# What Makes a Helical Binder Better Against a Pullulanase: A Walk Through One Design Run

Today's target was a pullulanase from Salinimonas, or possibly one domain of it. Pullulanases are enzymes that cut the branch-point linkages in polysaccharides such as pullulan.

The target sequence was: MAGCSSSSVVNQLPGMNSSPSIEFSKLYLRGVFNWWEASAPYRLNEGDEGWYTDIELIADGQPYDFKVSDKVWTPAQTCGAKYQGQHVVALDTVFLVCGSDAQNLQFTPTTTDTYRFTFASASGNEIRLTITRTPD

The binder was a 70-residue minibinder, and two of its helices faced the target. We called the best design so far the template, and every trial was compared with it.

The starting template was: SMSPEERARRRARLIEMRRHLKRVFRHLIKMLQSFIENGPSRKQRRKFRRTHRDFMAMLAQFIREYRAFQ

Structure prediction before any mutation:
């Protein structure tokens, strides 16, 4: 499959930058909690620490699988784990890969609460993620 | 008429959906049990109502997809 034809060769054309930048304003948090859909409550919002959305998660010992992507799963705008099932720990900064190789992330909340998923730019085809609890 | 690969993907999705529906349902029951013990605050009632509405929508979607899988 030549989907990788947008490879490094294309990115190295004269006067060209590397891979396209992430358009955070068009991204949605997508996962088990919303059937992996791009729906309005899960769209990222601009904030002081990055682009975020707040969602309620249930702590029952089971993980939530998720990624971040635009409405149509554009590979360059789809970011996730560098390997399948990479766990995210609250308060830790995790670096996500953006591209066709992005895998599902997992987060297991310790308490049933509202959690803020904050995404921000990083270098190359990566972005950063931090999950914080936002107690009511 | 569905290919084996397509059927496998749909089956896996249905299993995932059912698991999530169960976790949301159990949470609704826990909230009701708490309300019996302590009486709900206005905030807790709003949270329950929202969760219940979302659960019903999820259940309806599961039923539609399950019928199409048959």
């Amino acid at each position: 499959m030549a989907g990788c034809s947008s490879s490094s060769v294309v990115n190295q054309l004269p006067g060209m930058n590397s891979s396209p930048s992430i358009e955070f304003s068009k991204l949605y948090l997508r996962g088990v909690f919303n059937w992996w859909e791009a729906s309005a409550p899960y769209r990222l919002n601009e904030g002081d620490e990055g682009w975020y959305t707040d969602i309620e998660l249930i702590a029952d010992g089971q993980p939530y699988d998720f990624k971040v992507s635009d409405k149509v799963w554009t590979p360059a705008q789809t970011c996730g784990a560098k390997y399948q099932g990479q766990h995210v720990v609250a308060l830790d900064t995790v670096f996500l890969v953006c591209g066709s190789d992005a895998q599902n992330l997992q987060f297991t909340p310790t308490t049933t609460d509202t959690y803020r998923f904050t995404f921000a730019s990083a270098s190359g085809n990566e972005i950063r993620l931090t999950i914080t609890r936002t107690p009511d | 008429s569905m290919s084996p690969e397509e059927r496998a993907r749909r089956r896996a999705r249905l299993i995932e959906m059912r698991r999530h529906l169960k976790r949301v349902f159990r949470h609704l029951i826990k909230m009701l049990q708490s309300f019996i013990e302590n009486g709900p605050s206005r905030k807790q009632r709003r949270k329950f109502r929202r969760t219940h509405r979302d659960f019903m929508a999820m259940l309806a979607q599961f039923i539609r997809e399950y019928r199409a899988f048959q």

Everything here, structures and outcomes alike, is a structure prediction model's opinion of the interface; nothing was measured at the bench.

In the starting model, the target offered two kinds of surface. One was a greasy, aromatic patch in a loop: Val32, Phe33 and Trp35. The binder covered it with Met17, His20 and Leu21 from helix 1 and Met58 and Gln61 from helix 2. The other was polar and largely acidic, with Glu56, Asp60 and Asp136 among its residues. There, the binder's Arg23 paired with Asp60 and hydrogen-bonded to the target's backbone, while Lys47 and Arg50 paired with Glu56. For each mutation, ask which surface it faced, and what it gave up.

## 1. H20Y + H27V + Q61I

The first trial changed two helix 1 residues and one on helix 2: H20Y + H27V + Q61I. Judged against the template, the variant's predicted hold on the target was much looser, so the template stayed as it was.

In the template, His20 packed against the target's Val32, Phe33 and Trp35. His27 sat against Ile58 and Thr112, and Gln61 covered Trp35 while hydrogen-bonding to Glu37. The model could not place the variant reliably, so there were no new contacts to read. Q61I did remove a polar partner for Glu37, which may have hurt, but three mutations arrived together and none can be blamed alone.

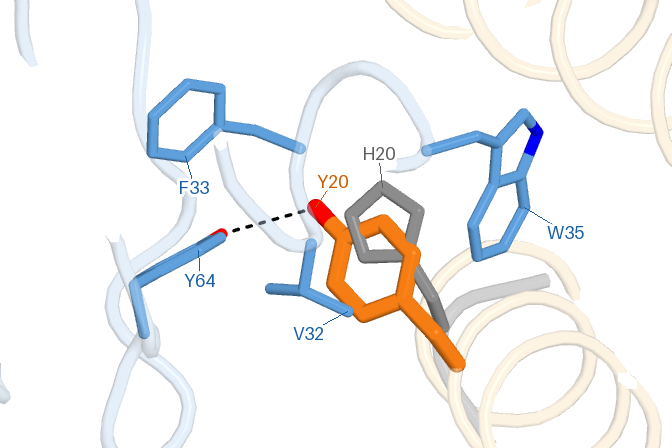
Close-up of H20Y, with the old side chain in gray, the new one in orange and the target's Val32, Phe33, Trp35 and Tyr64 in blue. Each close-up shows one of several predicted models, with close polar atoms joined by dashes; the text follows the consensus of the predictions, so the two can differ.

## 2. R23W

Next came a single mutation on helix 1, R23W. It probably impairs binding severely, according to the prediction, and the template was kept.

Arg23 was the busiest residue in the starting interface. It formed a salt bridge with the target's Asp60, hydrogen-bonded to the backbone of Ile58, Gln62 and Pro63, and packed on Asp60, Gln62 and Tyr64. Tryptophan is large and aromatic but carries no positive charge, so the likely reason is that it could not replace the pairing with Asp60. The variant's own pose was too uncertain to show what the tryptophan did instead.

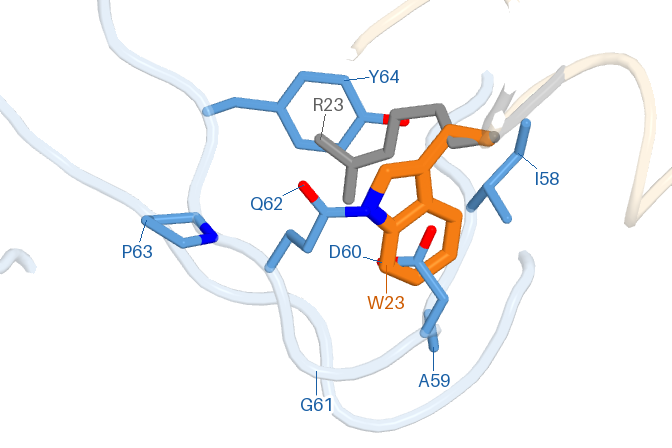
Close-up of R23W, the variant laid onto the earlier design's pose, with the target's Ile58, Ala59, Asp60, Gly61, Gln62, Pro63 and Tyr64.

## 3. M17I + H20L + R23T

This trial made three helix 1 mutations, M17I + H20L + R23T. The combination was expected to weaken the complex with the target, and the template did not change.

Here the model did offer a pose, but a different one. The new Ile17 still packed on the target's Trp35, as Met17 had. Leu20 and Thr23, however, held no lasting contact with the target, so the aromatic patch lost His20's coverage and Asp60 lost its charged partner. Threonine is short and uncharged, which probably contributed, though the shifted pose and the three simultaneous mutations prevent a clean assignment.

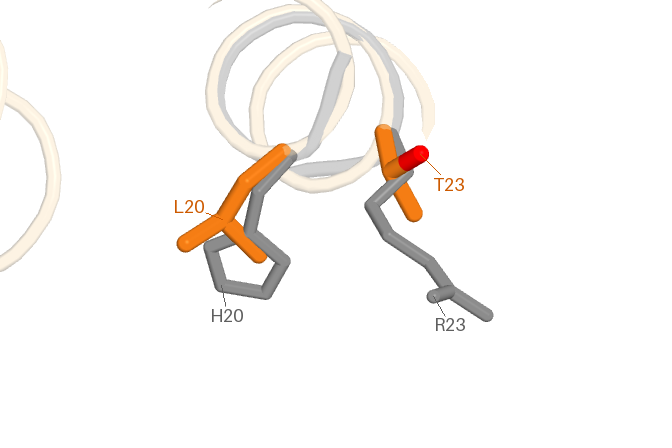
Close-up of R23T and H20L, the old binder laid onto the new pose; no target residue is close enough to be drawn.

## 4. R23G

Position 23 came up again, this time alone, as R23G. In the prediction, the variant behaved as a badly compromised binder, and the template carried on unchanged.

Glycine has no side chain beyond a hydrogen. The salt bridge with the target's Asp60 and the side chain's hydrogen bonds to the backbone of Ile58, Gln62 and Pro63 therefore had nothing to replace them. That is the probable reason for the large drop, although the model settled on no dependable pose. Bulky tryptophan and tiny glycine had now both failed here in the predictions, which suggests that size alone was not the issue.

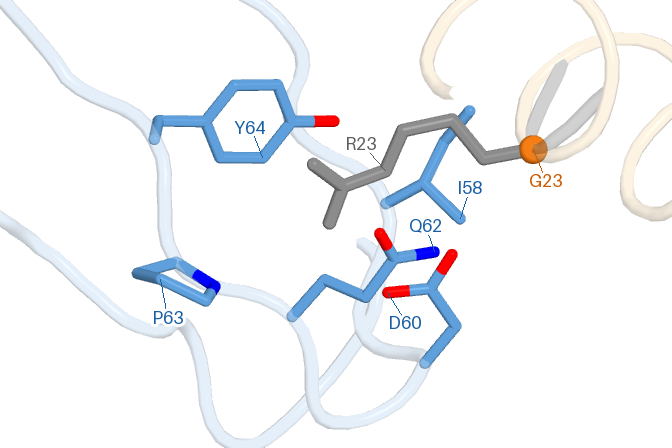
Close-up of R23G, the variant laid onto the earlier design's pose, with the target's Ile58, Asp60, Gln62, Pro63 and Tyr64.

## 5. M17V + H20M + R50H

The fifth trial paired two helix 1 mutations with one on helix 2: M17V + H20M + R50H. Judged against the template, its predicted hold on the target was looser, and the template stayed in place.

Val17 kept its packing on the target's Trp35. Met20 still touched Val32 and picked up Tyr64, but let go of Phe33 and Trp35. His50 lost the salt bridge that Arg50 had made with Glu56. Around them, the binder's Leu21 and Met58 also came off Trp35, and Arg23 lost its hydrogen bond to the backbone of Ile58. Arg13 and Glu65 moved onto Trp35, evidently without making up the difference. Losing aromatic coverage and a charge pair together plausibly explains the result, but the shares cannot be separated.

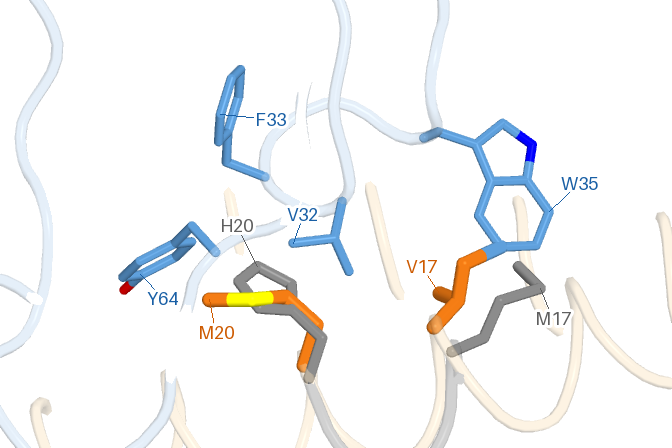
Close-up of H20M and M17V, with the target's Val32, Phe33, Trp35 and Tyr64.

## 6. L21N + R23E

Two helix 1 mutations followed, L21N + R23E. By the model's estimate, the pair probably impairs binding severely, and the template was retained.

Leu21 had packed on the target's Trp35, and Arg23 had been paired with Asp60. Glutamate reverses the charge at position 23, placing a negative side chain where the template had answered a negative one. Repulsion is the likely problem, though L21N also put a polar group where a greasy one had been. No reliable pose emerged to settle the matter.

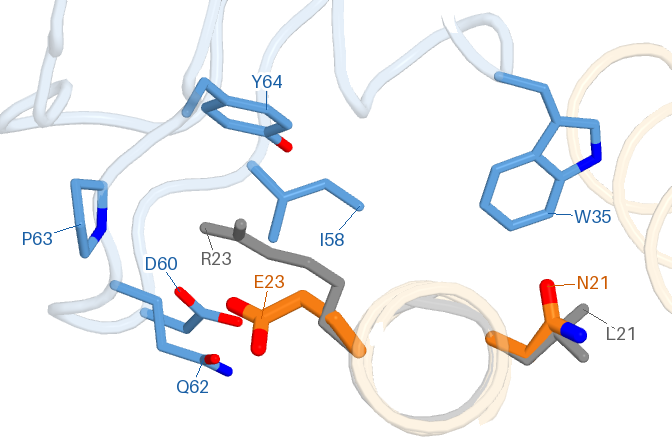
Close-up of R23E and L21N, the variant laid onto the earlier design's pose, with the target's Trp35, Ile58, Asp60, Gln62, Pro63 and Tyr64.

## 7. K47E

This was a single charge reversal on helix 2, K47E. The mutation was expected to weaken the complex with the target, so the template remained.

Lys47 had packed on the target's Glu56 and formed a salt bridge with it. Glu47 kept only a marginal touch on Thr112, and Arg23, over on helix 1, lost its hydrogen bond to the backbone of Ile58. With one mutation, the reading is fairly direct: a negative side chain probably could not sit comfortably beside Glu56.

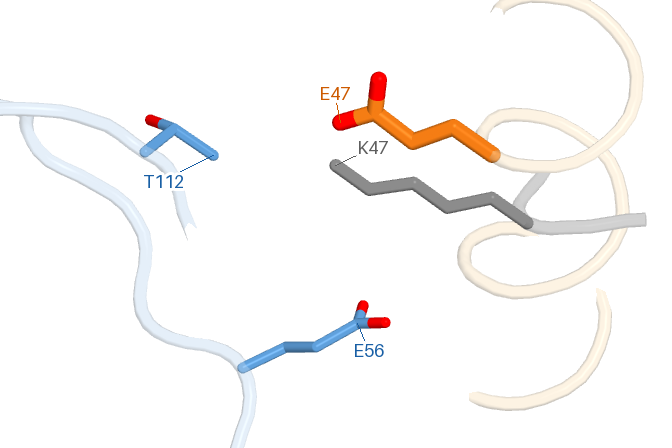
Close-up of K47E, with the target's Glu56 and Thr112.

## 8. L21M + R23L

Positions 21 and 23 were changed together once more, as L21M + R23L. In the prediction, the variant behaved as a severely compromised binder, and the template was not replaced.

L21M swapped one greasy side chain for another at a spot facing the target's Trp35, a fairly mild change on paper. R23L was more drastic, removing the positive charge opposite Asp60. The loss of that charge is the more likely culprit, given what R23W and R23G did alone. Still, the two mutations came together, and the model gave no trustworthy pose.

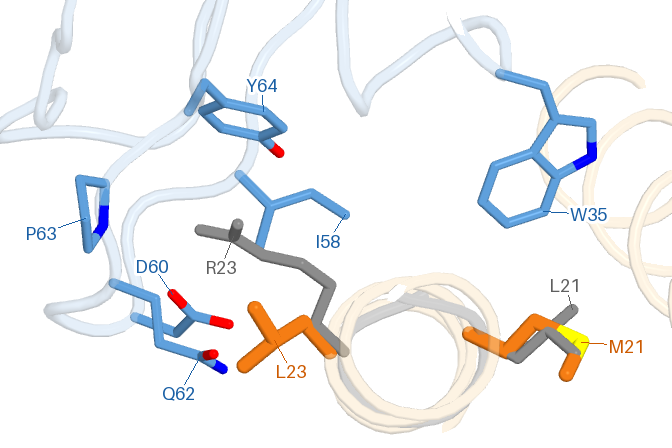
Close-up of R23L and L21M, the variant laid onto the earlier design's pose, with the target's Trp35, Ile58, Asp60, Gln62, Pro63 and Tyr64.

## 9. K43R + K47R + M58I

All three mutations in this trial were on helix 2: K43R + K47R + M58I. Judged against the template, the variant's predicted hold on the target was looser, and the template stood.

The contacts make this one instructive. Arg43 still packed on the target's Asp136. Arg47 kept its salt bridge with Glu56 and added others with Asp113 and Asp136. Yet Ile58 on the binder lost Met58's packing on Trp35, keeping only a faint contact with Phe33, while Arg13 moved onto Trp35. Perhaps the lost methionine contact outweighed the extra charge pairs, but the trial cannot prove it. More salt bridges did not mean a better prediction.

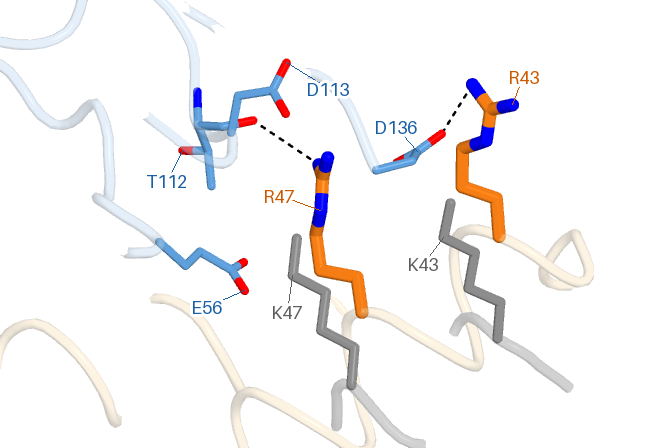
Close-up of K47R and K43R, with the target's Glu56, Thr112, Asp113 and Asp136.

## 10. H20Y + K43R + A57E

H20Y returned in new company: H20Y + K43R + A57E, one mutation on helix 1 and two on helix 2. The combination probably improves binding, according to the prediction, and it became the new template.

Tyr20 kept all of His20's contacts with the target's Val32, Phe33 and Trp35, and added Tyr64. A larger aromatic side chain suits an aromatic patch, which is a reasonable explanation. Arg43 only grazed Asp136, and position 57 had no lasting target contact before or after. The gain came despite losing Glu16's packing on Val32 and Arg23's hydrogen bond to the backbone of Ile58. H20Y looks the most plausible contributor, but it was not tested alone.

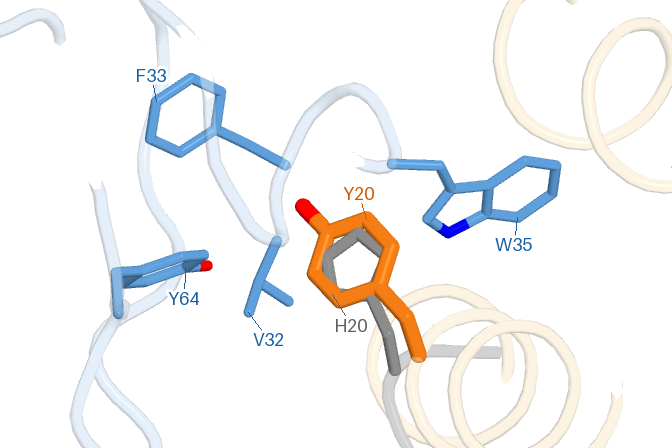
Close-up of H20Y, with the target's Val32, Phe33, Trp35 and Tyr64.

## 11. R23I + H27W + M58V

Against the new template, this trial tested R23I + H27W + M58V, with two mutations on helix 1 and one on helix 2. The set was expected to weaken the complex with the target greatly, and the template was left alone.

Arg23 still held the target's Asp60 and the backbone of Gln62 and Pro63. His27 packed on Ile58 and Thr112, and Met58 on Trp35. Isoleucine cannot supply arginine's charge, a likely part of the trouble. The other two mutations also altered contact residues, and without a dependable pose their effects stay tangled.

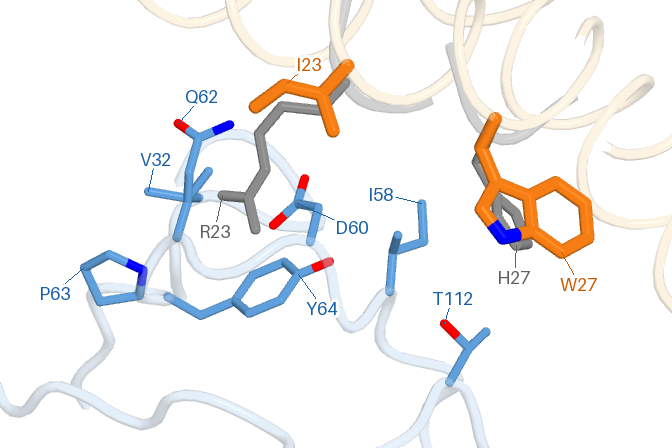
Close-up of R23I and H27W, the variant laid onto the earlier design's pose, with the target's Val32, Ile58, Asp60, Gln62, Pro63, Tyr64 and Thr112.

## 12. K22V

A single helix 1 mutation came next, K22V. In the prediction, the variant behaved as a binder equivalent to the template, which was kept.

Neither Lys22 nor Val22 made a lasting contact with the target. The simplest inference is that this side chain lay outside the working interface, so exchanging a charged group for a greasy one changed little there.

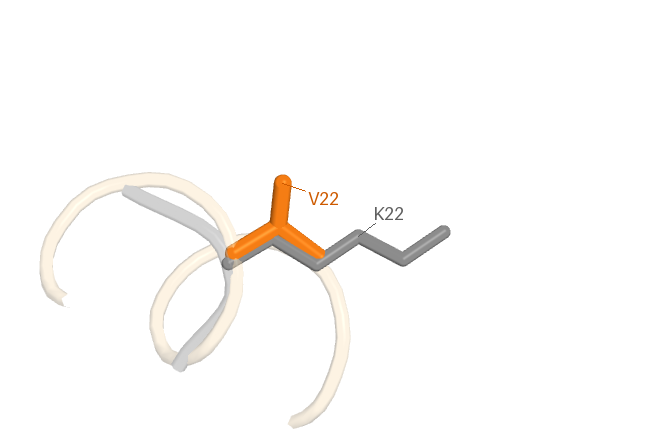
Close-up of K22V; no target residue is close enough to be drawn.

## 13. T51I

This trial made one mutation on helix 2, T51I. Judged against the template, the variant's predicted hold on the target was firmer, and T51I was carried forward.

Thr51 had only brushed the target's Glu56. Ile51 packed on Glu56, Ile58 and Thr112. A larger, greasier side chain probably filled space beside Ile58 that threonine had left underused. Other contacts appeared too: the binder's Tyr20 hydrogen-bonded to Tyr64, His27 to Thr112, and Arg46 formed a salt bridge with Asp136. Because T51I was alone, the predicted gain belongs to it, including whatever came through those neighbors.

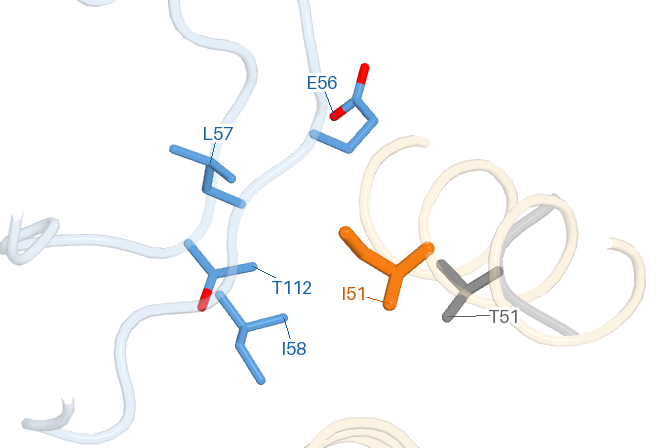
Close-up of T51I, with the target's Glu56, Leu57, Ile58 and Thr112.

## 14. V24A + R53Y + E65A

Three scattered mutations were combined here: V24A on helix 1, with R53Y + E65A on helix 2. Together they probably impair binding severely, in the model's view, and the template was unchanged.

The template's contacts do not explain so large a drop. Val24 made slight contact with the target's Ile58, Arg53 had no lasting contact, and Glu65 sat near Glu37, an unfavorable pairing that alanine should have relieved. With no reliable pose for the variant, the cause remains open.

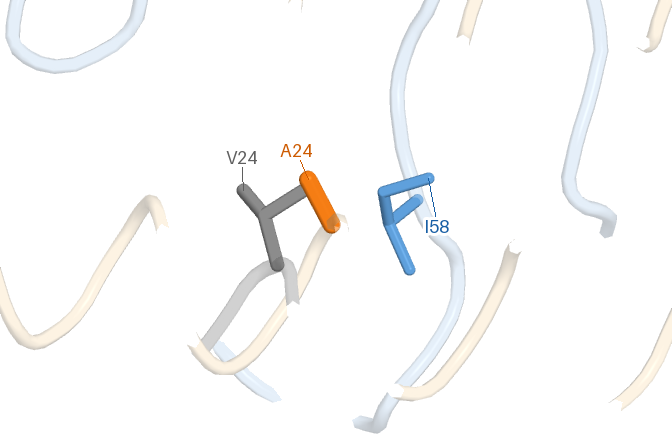
Close-up of V24A, with the target's Ile58.

## 15. R53K + Y66L

Two helix 2 mutations made up this trial, R53K + Y66L. They were expected to leave the complex with the target unchanged, and the existing template was kept.

Neither position held a lasting contact with the target, before or after. R53K also preserved the positive charge. As with K22V, mutations away from the interface appeared to matter little.

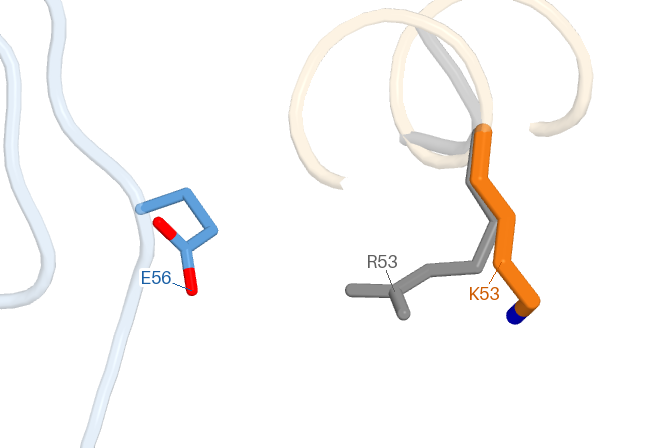
Close-up of R53K, with the target's Glu56.

## 16. K47L + Q61K

Helix 2 was changed at two positions, K47L + Q61K. In the prediction, the variant behaved as an improved binder, and both mutations entered the template.

By this stage Lys47 was forming a salt bridge with the target's Asp113 and a hydrogen bond to the backbone of Thr112. Leu47 gave those up and simply packed on Asp113. Lys61 kept Gln61's packing on Trp35 and exchanged a hydrogen bond with Glu37 for a salt bridge. Placing a positive charge opposite Glu37 is the most plausible source of the gain, though the pair was never split. The binder's Asp54 also ended up near Glu56, an unfavorable match of like charges that the improvement evidently outweighed.

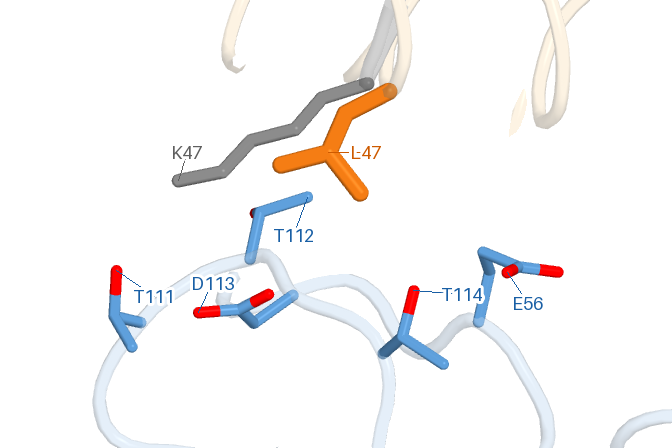
Close-up of K47L, with the target's Glu56, Thr111, Thr112, Asp113 and Thr114.

## 17. R13L + R23T + R43N

This trial replaced three arginines, two on helix 1 and one on helix 2: R13L + R23T + R43N. Judged against the template, the variant's predicted hold on the target was looser, and the template was retained.

Each arginine had been in a salt bridge: Arg13 with the target's Glu37, Arg23 with Asp60, and Arg43 with Asp113. Leu13 packed on Trp35 instead, Thr23 kept only its packing on Asp60, and Asn43 lost lasting contact. Leu21 also came off Trp35, and Ile51 off Glu56. Removing three positive charges from an acidic surface probably explains the drop, without telling us which one mattered most.

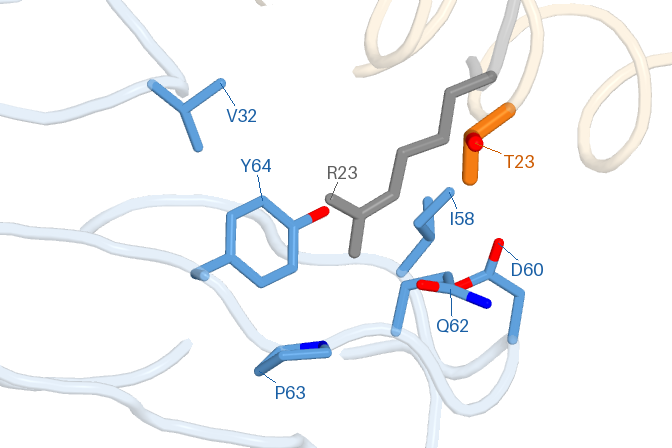
Close-up of R23T, with the target's Val32, Ile58, Asp60, Gln62, Pro63 and Tyr64.

## The Final Design

The best design overall was the template from trial 16, carrying H20Y + K43R + K47L + T51I + A57E + Q61K. It was predicted to be far better than the start, with a confidently modelled interface.

The final sequence was: SMSPEERARRRARLIEMRRYLKRVFRHLIKMLQSFIENGPSRRQRRLFRRIHRDFMEMLAKFIREYRAFQ

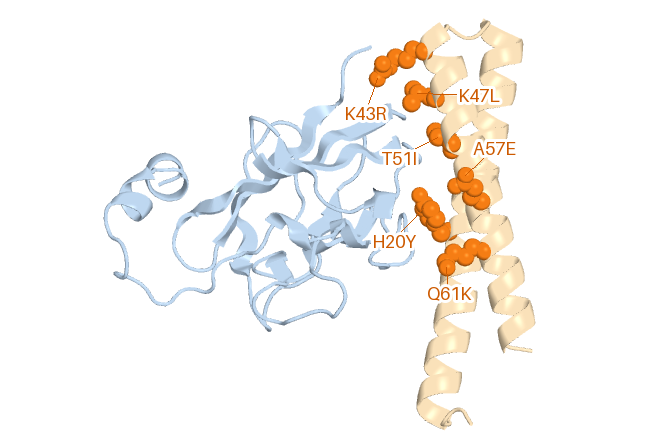
The whole final complex, with the target in pale blue, the binder in pale orange, and the side chains that differ from the start as orange spheres.

## What This Target Wants From a Binder

The predictions favored a binder that covered the aromatic patch and answered the acidic residues around it.

Position 23 gave the clearest lesson: keep arginine. Tryptophan and glycine each failed badly alone, and threonine, glutamate, leucine and isoleucine all appeared in losing combinations. The shared loss was a positive side chain that could pair with the target's Asp60 and also reach nearby backbone.

Around Trp35, the predictions favored greasy or aromatic cover. Met17, Leu21 and Met58 survived throughout, although their replacements were only tried in combinations. Tyrosine at position 20 looked well suited to Val32, Phe33, Trp35 and Tyr64, but it appeared in one losing set as well as a winning one. At position 51, isoleucine earned its place alone by packing near Ile58.

Positive charge was favored where it met an acidic partner: Arg13 and Lys61 with Glu37, Arg43 with Asp113, and Arg50 with Glu56. The evidence for each came from combinations. Position 47 was subtler. Glutamate was harmful alone, yet leucine was accepted alongside Q61K, so a positive charge was not essential there.

What to avoid, then, is negative charge facing the target's acidic residues, any loss of Arg23, and thinning the cover over Trp35. Counting salt bridges is not enough either, as trial 9 showed. Positions without target contact, such as 22, offered little to gain, but trial 14 is a reminder that contacts do not explain everything.